# Tuning a nanobody against UPF0102 protein TR69_WS6001001271

An arginine on one of the target's strands marks this site, offering a positive charge close to a patch of valine and leucine side chains. The target is UPF0102 protein TR69_WS6001001271 from Candidatus Dojkabacteria, and the binder is a nanobody. All structures and outcomes here are model predictions, untested by experiment.

Target sequence: MGVTSRTKGNRAEHAAAGYLRSRGFEIVGRNYTIRGGEIDIIARDGEQVVFFEVKSSSGAMSAVEMVSERKRAVLIRTCRYWLQKHNASDADWRIDFVGVEMQKGRIERLVHLENAIF

Starting nanobody: QVQLVETGGGLVQPGGSLRLSCTASGFTSSTYYMTWYRQAPGKQRELVAVIDVSNGKTNYTDSVRGRFTISRDNTKNMVYLQMNSLKPEDTAVYYCNVDGYSSWGQGTQVTVSS

Modelled complex:
């Protein structure tokens, strides 16, 4: 059961959302899920649609290490599906990574990597 | 304010090597990640490599993994990108950056042409 790990992920995602709002992103969706794929946060940066993959880490693991997960094709397909369903197939868009290191409910470290398709 | 200076670009044949250097000054103590990005004409700037300054851990995009190496010199606030086995698709202006900063240096041009 992933209850503790899922709860930590939710807090990291909430912290990421707050950070993104403070930087001027307009969040338009969270936890978008289709069969076979999901997107953690969807936002607008002016006219550009930005899809965020949010990862949390604990202990000594660096957020950098989390970026190497091999889910890129699934993520891209899910993003394109969202764009189609929202009549935004012609929109300028990108995928960003946000890594959040949490301790005692607080952000210890956060990294935002723009256009980070690994 | 952070100032970023990239050097080491040039014209090189396919299969060649270049070593890019980045001097970054004006850091705050909260800066923990340094990056290389690149931008080809008409394309968005894209991430190439990242290093976690606190522990030396690195990551790379698939297109450069095994060919490029990001590294740093702790004593000089310098970050490097060793670029081996260069391909024409590596042609771009290369930028270093510090996570969370929106300012970019002038970059350094890398041209890989036969």
């Amino acid at each position: 059961m992933g209850v503790t790990s899922r709860t930590k992920g939710n807090r990291a995602e909430h912290a990421a959302a707050g950070y993104l709002r403070s930087r001027g992103f307009e969040i338009v969706g969270r936890n978008y899920t289709i069969r076979g794929g999901e997107i953690d946060i969807i936002a607008r940066d002016g006219e550009q649609v930005v899809f965020f993959e949010v990862k949390s880490s604990s202990g000594a693991m660096s957020a950098v290490e989390m970026v190497s997960e091999r889910k890129r094709a699934v993520l891209i397909r899910t993003c394109r599906y969202w764009l189609q369903k929202h009549n935004a197939s012609d929109a300028d868009w990108r995928i960003d990574f946000v890594g959040v290191e949490m301790q005692k409910g607080r952000i210890e470290r956060l990294v935002h990597l723009e256009n980070a398709i690994f | 304010q952070v100032q970023l200076v990239e050097t080491g670009g040039g014209l090189v044949q396919p299969g060649g090597s270049l070593r890019l250097s980045c001097t970054a000054s004006g850091f705050t103590s909260s800066t923990y990640y340094m990056t290389w990005y690149r931008q080809a004409p008409g394309k968005q700037r894209e991430l190439v490599a990242v290093i976690d300054v606190s522990n030396g851990k690195t990551n790379y995009t698939d297109s450069v993994r095994g060919r490029f190496t990001i590294s740093r010199d702790n004593t000089k606030n310098m970050v490097y990108l060793q670029m081996n086995s260069l391909k024409p698709e590596d042609t771009a202006v290369y930028y270093c950056n510090v996570d969370g900063y929106s300012s970019w240096g002038q970059g350094t041009q890398v041209t890989v042409s036969s």

Numbering is sequential along each chain, without an antibody scheme. At the start, the binder's CDR1 and CDR2 loops meet target Arg109, Val111 and Val64, while its framework lies along target residues 113 to 118. Each step changes the working design, the best binder so far.

## Step 1

Changing tyrosine 32 to glycine and tyrosine 33 to phenylalanine in CDR1, with aspartate 52 to glycine in CDR2, is expected to hurt badly. No reliable pose emerges. The tyrosines originally rest on target Arg109 and Val111, and Asp52 forms a salt bridge with Arg109 and a hydrogen bond with target Ser62. Glycine can supply neither ring nor charge.

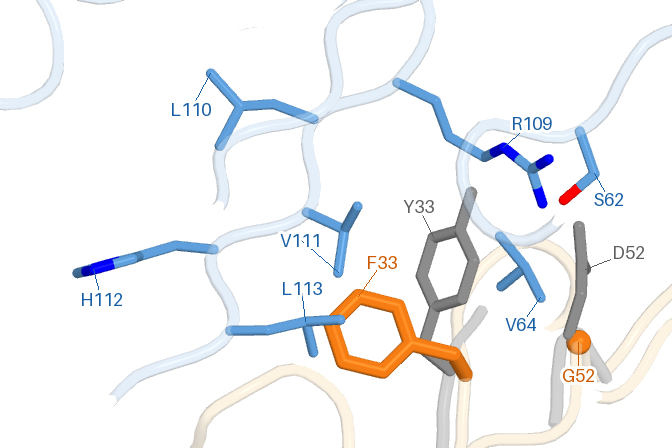
Phe33 and Gly52 laid onto the earlier pose near target Arg109 and Val111, with old side chains gray, new ones orange and target residues blue. Throughout, dashed lines are the polar contacts of just the one model drawn; a bond that most other predictions lack is treated as absent in the text.

## Step 2

Tyrosine 33 to methionine, aspartate 52 to glutamine and, in CDR3, aspartate 99 to phenylalanine together underperform severely in silico. Again the model cannot place the binder with confidence. Neutral glutamine cannot preserve the salt bridge to target Arg109, which may contribute.

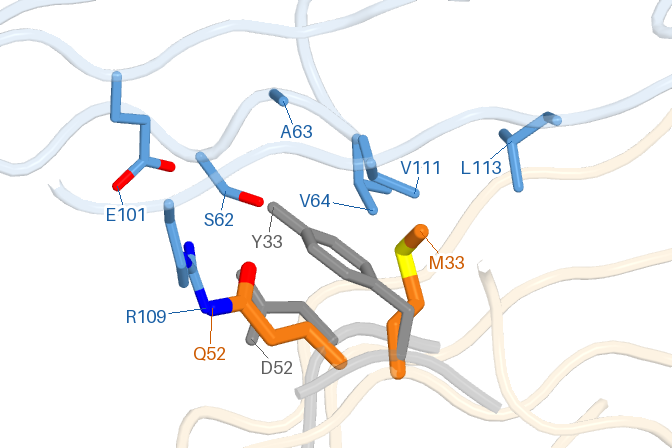
Met33 and Gln52 laid onto the earlier pose near target Val64, Arg109 and Val111.

## Step 3

With valine 50 to phenylalanine, aspartate 52 to asparagine and asparagine 59 to histidine, all in CDR2, the design is expected to be a much weaker binder. Phe50 leaves target Val64 for Met61 and Leu113, and His59 trades a hydrogen bond to the Val64 backbone for packing. Asn52, shaped like aspartate but uncharged, gives up target Arg109 and Ser62 for Met61.

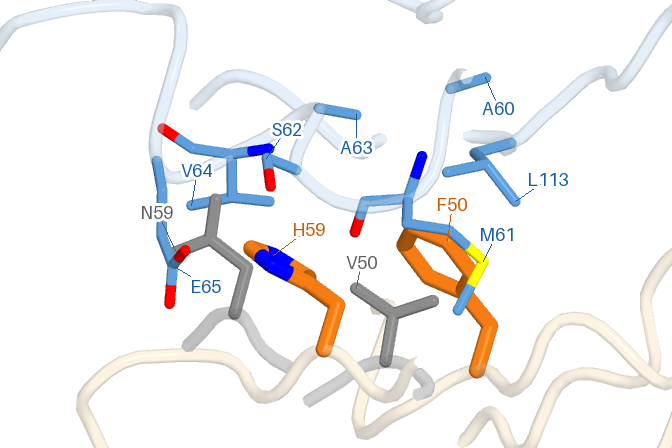
His59 and Phe50 with target Met61, Val64, Glu65 and Leu113.

## Step 4

Tyrosine 33 to tryptophan, aspartate 52 to tryptophan and threonine 58 to alanine are computed to be highly unfavorable together. The pose is too uncertain to interpret. Every variant so far removes Asp52, which casts suspicion on that loss without isolating it.

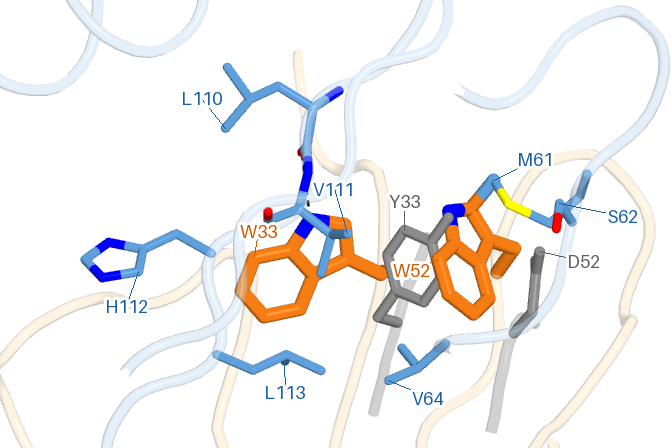
Trp33 and Trp52 near target Val64, Val111 and Leu113.

## Step 5

Tyrosine 33 to glycine, threonine 35 to serine and serine 54 to isoleucine underperform in silico. Gly33 loses the packing against target Val111, Ser35 loses a faint touch on Leu113, and Ile54 cannot keep the hydrogen bond to Arg109. The binder shifts, and the starting design stays in place.

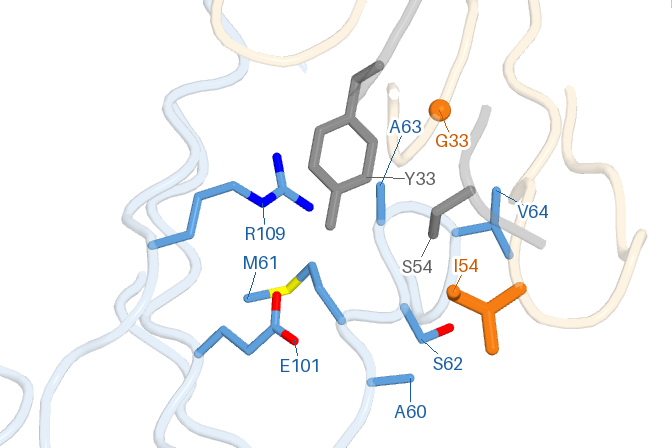
Gly33 and Ile54 near target Ala60, Val64 and Arg109.

## Step 6

Asparagine 59 to tyrosine with aspartate 99 to threonine is expected to help. Tyr59 lies against target Val64 in place of the backbone hydrogen bond, and Thr99 meets target Val111, where aspartate had no steady partner. Framework Leu47 gains a backbone hydrogen bond with target Asn115. Less polar side chains plausibly suit these valines, and the pair enters the working design.

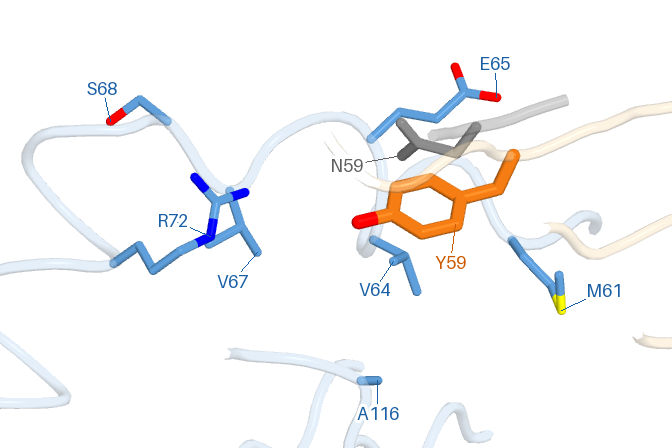
Tyr59 beside target Val64 and Glu65.

## Step 7

Serine 30 to alanine, tyrosine 33 to tryptophan and glycine 100 to proline outperform the working design in silico. Trp33 gives up hydrogen bonds to target Glu101 and Arg109, but its broader ring spans Val64, Arg109 and Val111. Pro100 exchanges a backbone hydrogen bond to target Arg23 for packing against Tyr19 and Leu110. Binder Tyr59 also reaches target Ser62 and Met66, while position 30 still has no steady contact. All three changes carry forward.

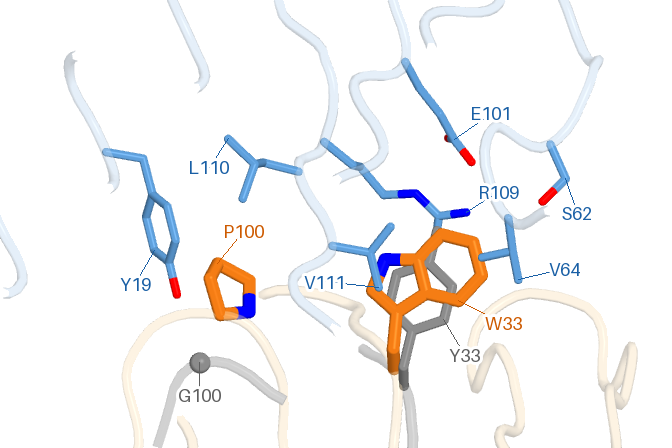
Trp33 and Pro100 with target Tyr19, Val64, Arg109, Leu110 and Val111.

## Step 8

Reverting threonine 99 to aspartate and proline 100 to glycine is computed to be strongly unfavorable. Asp99 only grazes the target strand where threonine touched Val111 and hydrogen-bonded to the His112 backbone. Gly100 finds no steady partner, and the pose shifts. A charge beside nonpolar residues and a more flexible loop could both be costly.

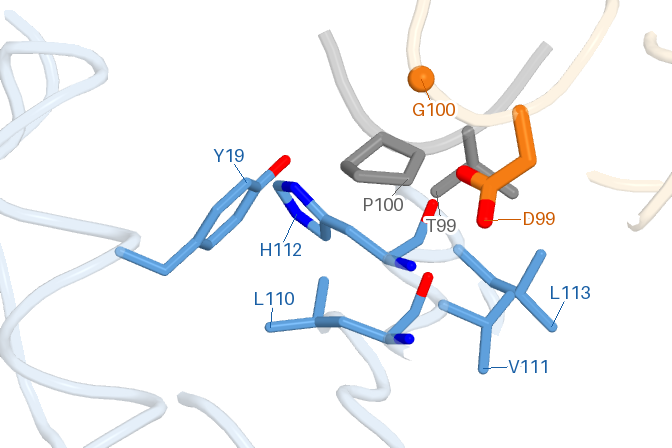
Asp99 and Gly100 near target Tyr19, Leu110, Val111 and His112.

## Step 9

Threonine 31 to aspartate, aspartate 52 to glutamine and threonine 99 to alanine are expected to hurt greatly. Asp31 forms a salt bridge to target Arg109, but Gln52 loses its own, and Ala99 only brushes the strand. Binder Leu47 and Val50 come away from target Leu113. An acid in CDR1 does not rescue this combination.

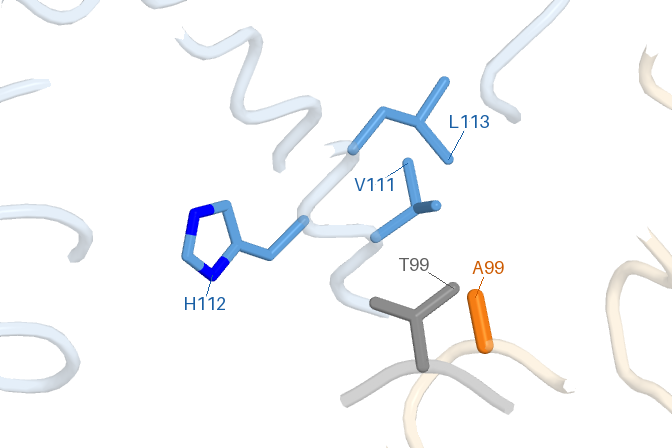
Ala99 near target Val111, His112 and Leu113.

## Step 10

A much weaker binder is expected from tryptophan 33 to tyrosine, threonine 99 to aspartate and proline 100 to glycine. Tyr33 keeps only target Val111, while Asp99 and Gly100 merely skim Leu110 and Arg23. Restoring tyrosine does not offset the CDR3 reversions of step 8.

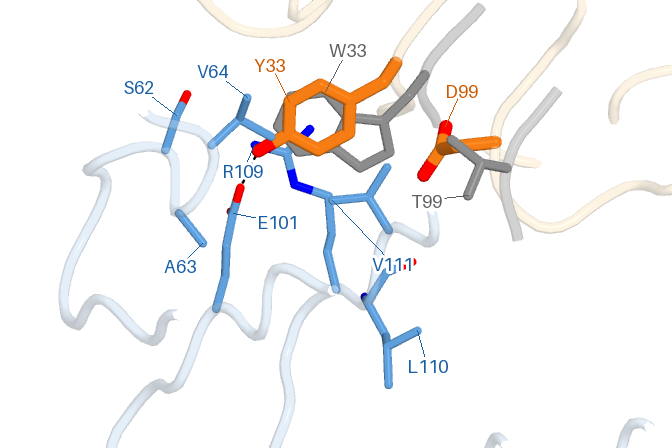
Tyr33 and Asp99 near target Val64, Arg109, Leu110 and Val111.

## Step 11

Serine 54 to alanine, threonine 99 to alanine and tyrosine 101 to serine are computed to be favorable. Where the tyrosine lay against target Tyr19 and Arg23, Ser101 hydrogen-bonds to Arg23 through both backbone and side chain. Binder Pro100 gains target His112, and binder Asp52 and Asp62 no longer sit close to target Glu101 and Glu69, whose charges repel them. These gains may outweigh the hydrogen bonds lost at positions 54 and 99. The changes join the working design, suggesting that Ala99 was not the main problem in step 9.

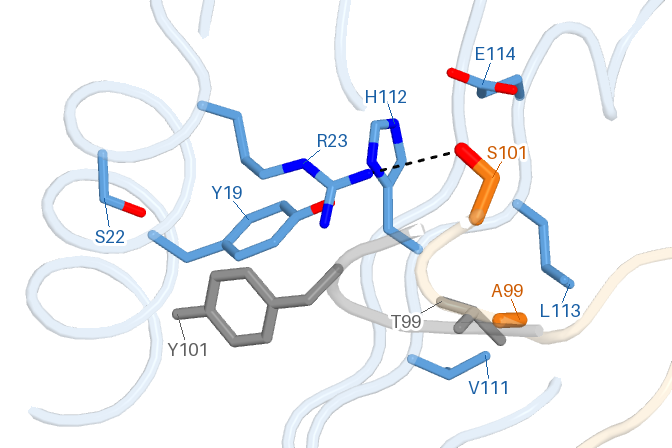
Ala99 and Ser101 with target Tyr19, Arg23, Val111 and His112.

## Step 12

Tryptophan 33 to glutamate, threonine 35 to leucine and serine 101 to tryptophan underperform by a wide margin in silico. Glu33 forms a salt bridge with target Arg109 but abandons Val64, Leu110 and Val111. Leu35 still only grazes target Leu113, Trp101 loses Arg23, and CDR2 shifts onto target Met61. The new charge pair seems poor compensation for these losses.

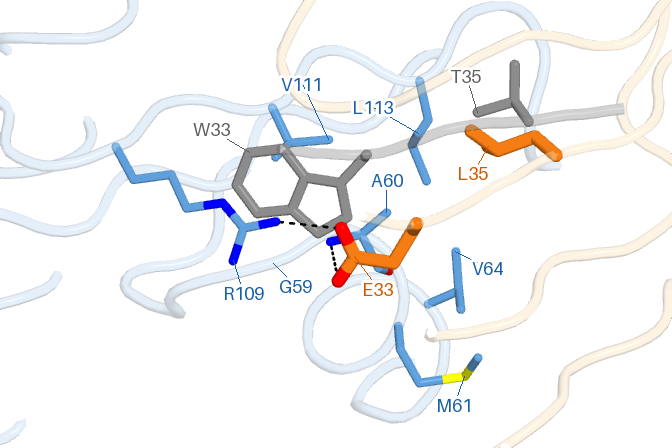
Glu33 and Leu35 with target Ala60, Arg109 and Leu113.

## Step 13

Tyrosine 59 to asparagine with proline 100 to glycine is expected to hurt substantially. Asn59 loses the hydrogen bond to target Ser62 and hardly reaches Val64 and Met66. Gly100 makes backbone hydrogen bonds to target Arg23 and His112, which apparently cannot make up for the lost ring contacts, including proline's with Tyr19.

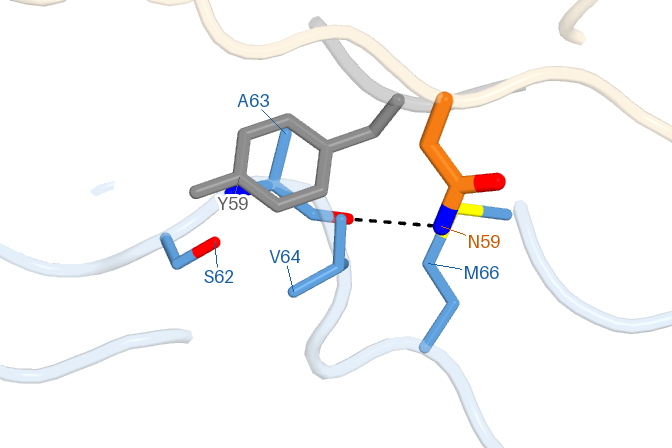
Asn59 near target Ser62, Val64 and Met66.

## Step 14

Proline 100 to tryptophan and serine 101 to tyrosine are computed to be very unfavorable. Despite its size, Trp100 makes only glancing contact with target Leu110 and His112, and Tyr101 loses the bonds to Arg23. The pose shifts, pulling binder Trp33 off target Arg109. Two large rings may fit poorly in this loop.

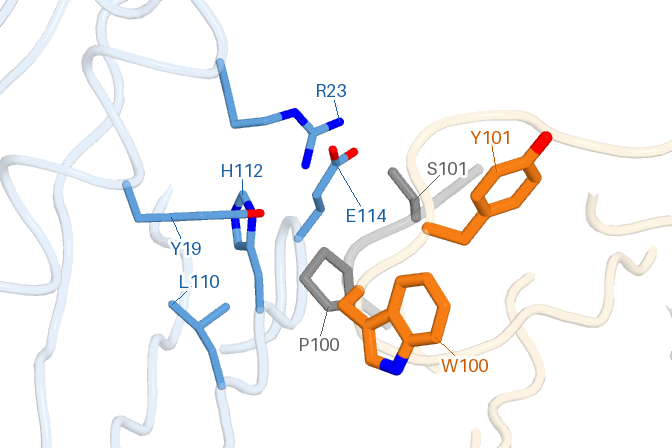
Trp100 and Tyr101 near target Tyr19, Arg23, Leu110 and His112.

## Step 15

Tryptophan 33 to tyrosine, tyrosine 59 to asparagine and proline 100 to glycine underperform in silico. Tyr33 loses target Leu110 but hydrogen-bonds to Glu101 and Arg109, while Asn59 and Gly100 trade packing for backbone hydrogen bonds. The setback is smaller than in step 13, which differs only in keeping Trp33, so the better ring at position 33 appears to depend on context.

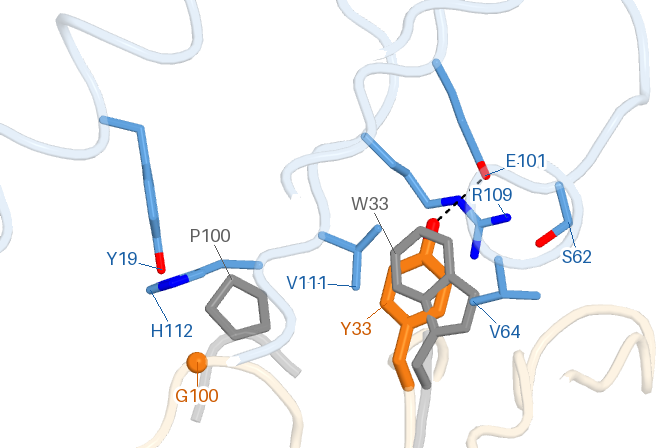
Tyr33 and Gly100 with target Tyr19, Glu101, Arg109 and His112.

## Step 16

Valine 50 to isoleucine plus proline 100 to tyrosine is expected to give a far weaker binder. Ile50 moves from target Leu113 to Met61, and Tyr100 replaces packing against Tyr19 and His112 with a backbone hydrogen bond to Arg23. The pose shifts, possibly because of added bulk at either position.

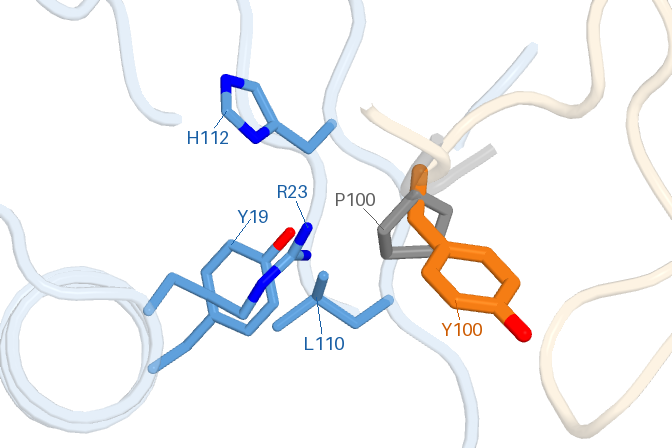
Tyr100 near target Tyr19, Arg23 and His112.

## Step 17

Tyrosine 32 to threonine, threonine 35 to tyrosine and serine 101 to glutamate are expected to hurt considerably. Thr32 stays against target Arg109 and adds a backbone hydrogen bond, and Tyr35 settles on Leu113 as binder Leu47 leaves it. Glu101 of the binder fails to pair with target Arg23 despite their opposite charges, and Pro100 loses target Tyr19.

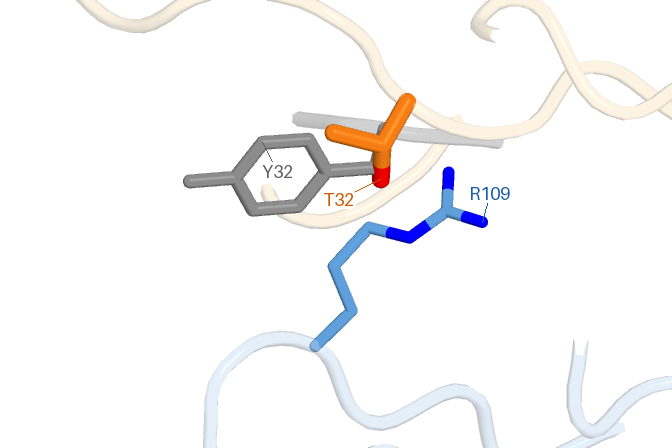
Thr32 beside target Arg109.

## Step 18

Threonine 35 to asparagine with serine 101 to alanine is computed to be unfavorable. Position 35 keeps its light touch on target Leu113. Ala101, lacking a hydroxyl, lets go of target Arg23, and neighboring Pro100 loses Tyr19 and His112. This suggests that serine helps hold CDR3 in place.

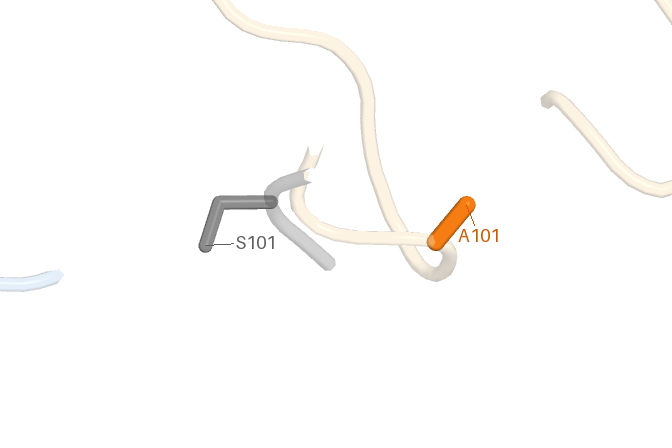
Ala101, with the old binder laid onto the new pose and no target residue close enough to draw.

## Step 19

Tryptophan 33 to tyrosine, tyrosine 59 to asparagine and alanine 99 to serine underperform heavily in silico. Tyr33 hydrogen-bonds to target Glu101 and Arg109, Asn59 to the Val64 backbone and Ser99 to the His112 backbone. Packing against target Leu110, Met66 and His112 is lost, and the new polar contacts do not seem to repay it.

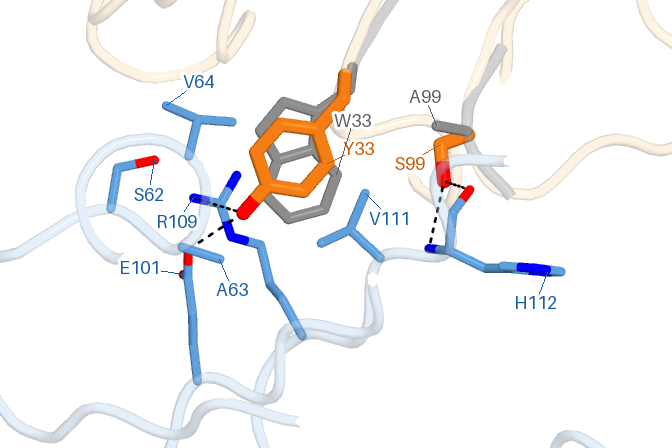
Tyr33 and Ser99 with target Glu101, Arg109, Val111 and His112.

## What this target wants

The best design comes from step 11. It is expected to be a much stronger binder than the start, and its interface is modelled with confidence. It carries Ala30, Trp33, Ala54, Tyr59, Ala99, Pro100 and Ser101.

Final nanobody: QVQLVETGGGLVQPGGSLRLSCTASGFTSATYWMTWYRQAPGKQRELVAVIDVANGKTYYTDSVRGRFTISRDNTKNMVYLQMNSLKPEDTAVYYCNVAPSSSWGQGTQVTVSS

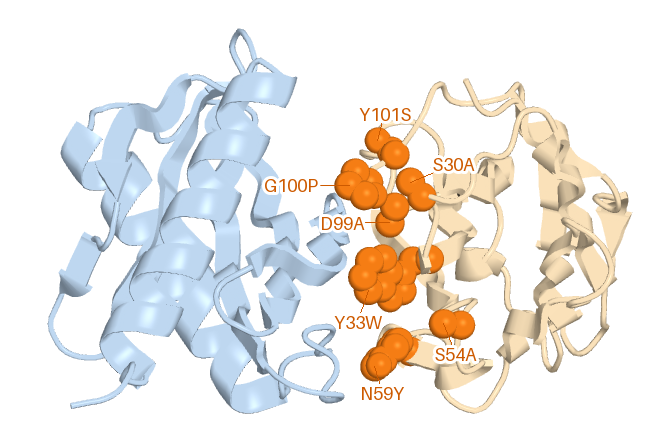
The final complex, with the target pale blue, the binder pale orange and side chains that differ from the start as orange spheres.

The predictions favor an acid at binder position 52, paired with target Arg109. Every variant lacking that aspartate fares far worse, though always with other changes. They also favor aromatic rings nearby: Tyr32 against target Arg109, Trp33 across Val64 and Arg109 to Val111, and Tyr59 against Val64 and Met66, with a hydrogen bond to Ser62.

In CDR3, the favored side chains are compact: uncharged alanine or threonine at 99, proline at 100 against target Tyr19 and His112, and serine at 101 bonded to Arg23. The framework, unchanged throughout, supplies the rest, with Leu47 on target Met66, Leu113 and Ala116, and Tyr37, Gln44 and Arg45 hydrogen-bonding to the target backbone.

The predictions disfavor combinations that return aspartate to position 99, add bulk at 35, 50 or 100, or trade nonpolar packing for scattered polar contacts. Because changes arrive in groups, these preferences are firmer for the combination than for any single residue.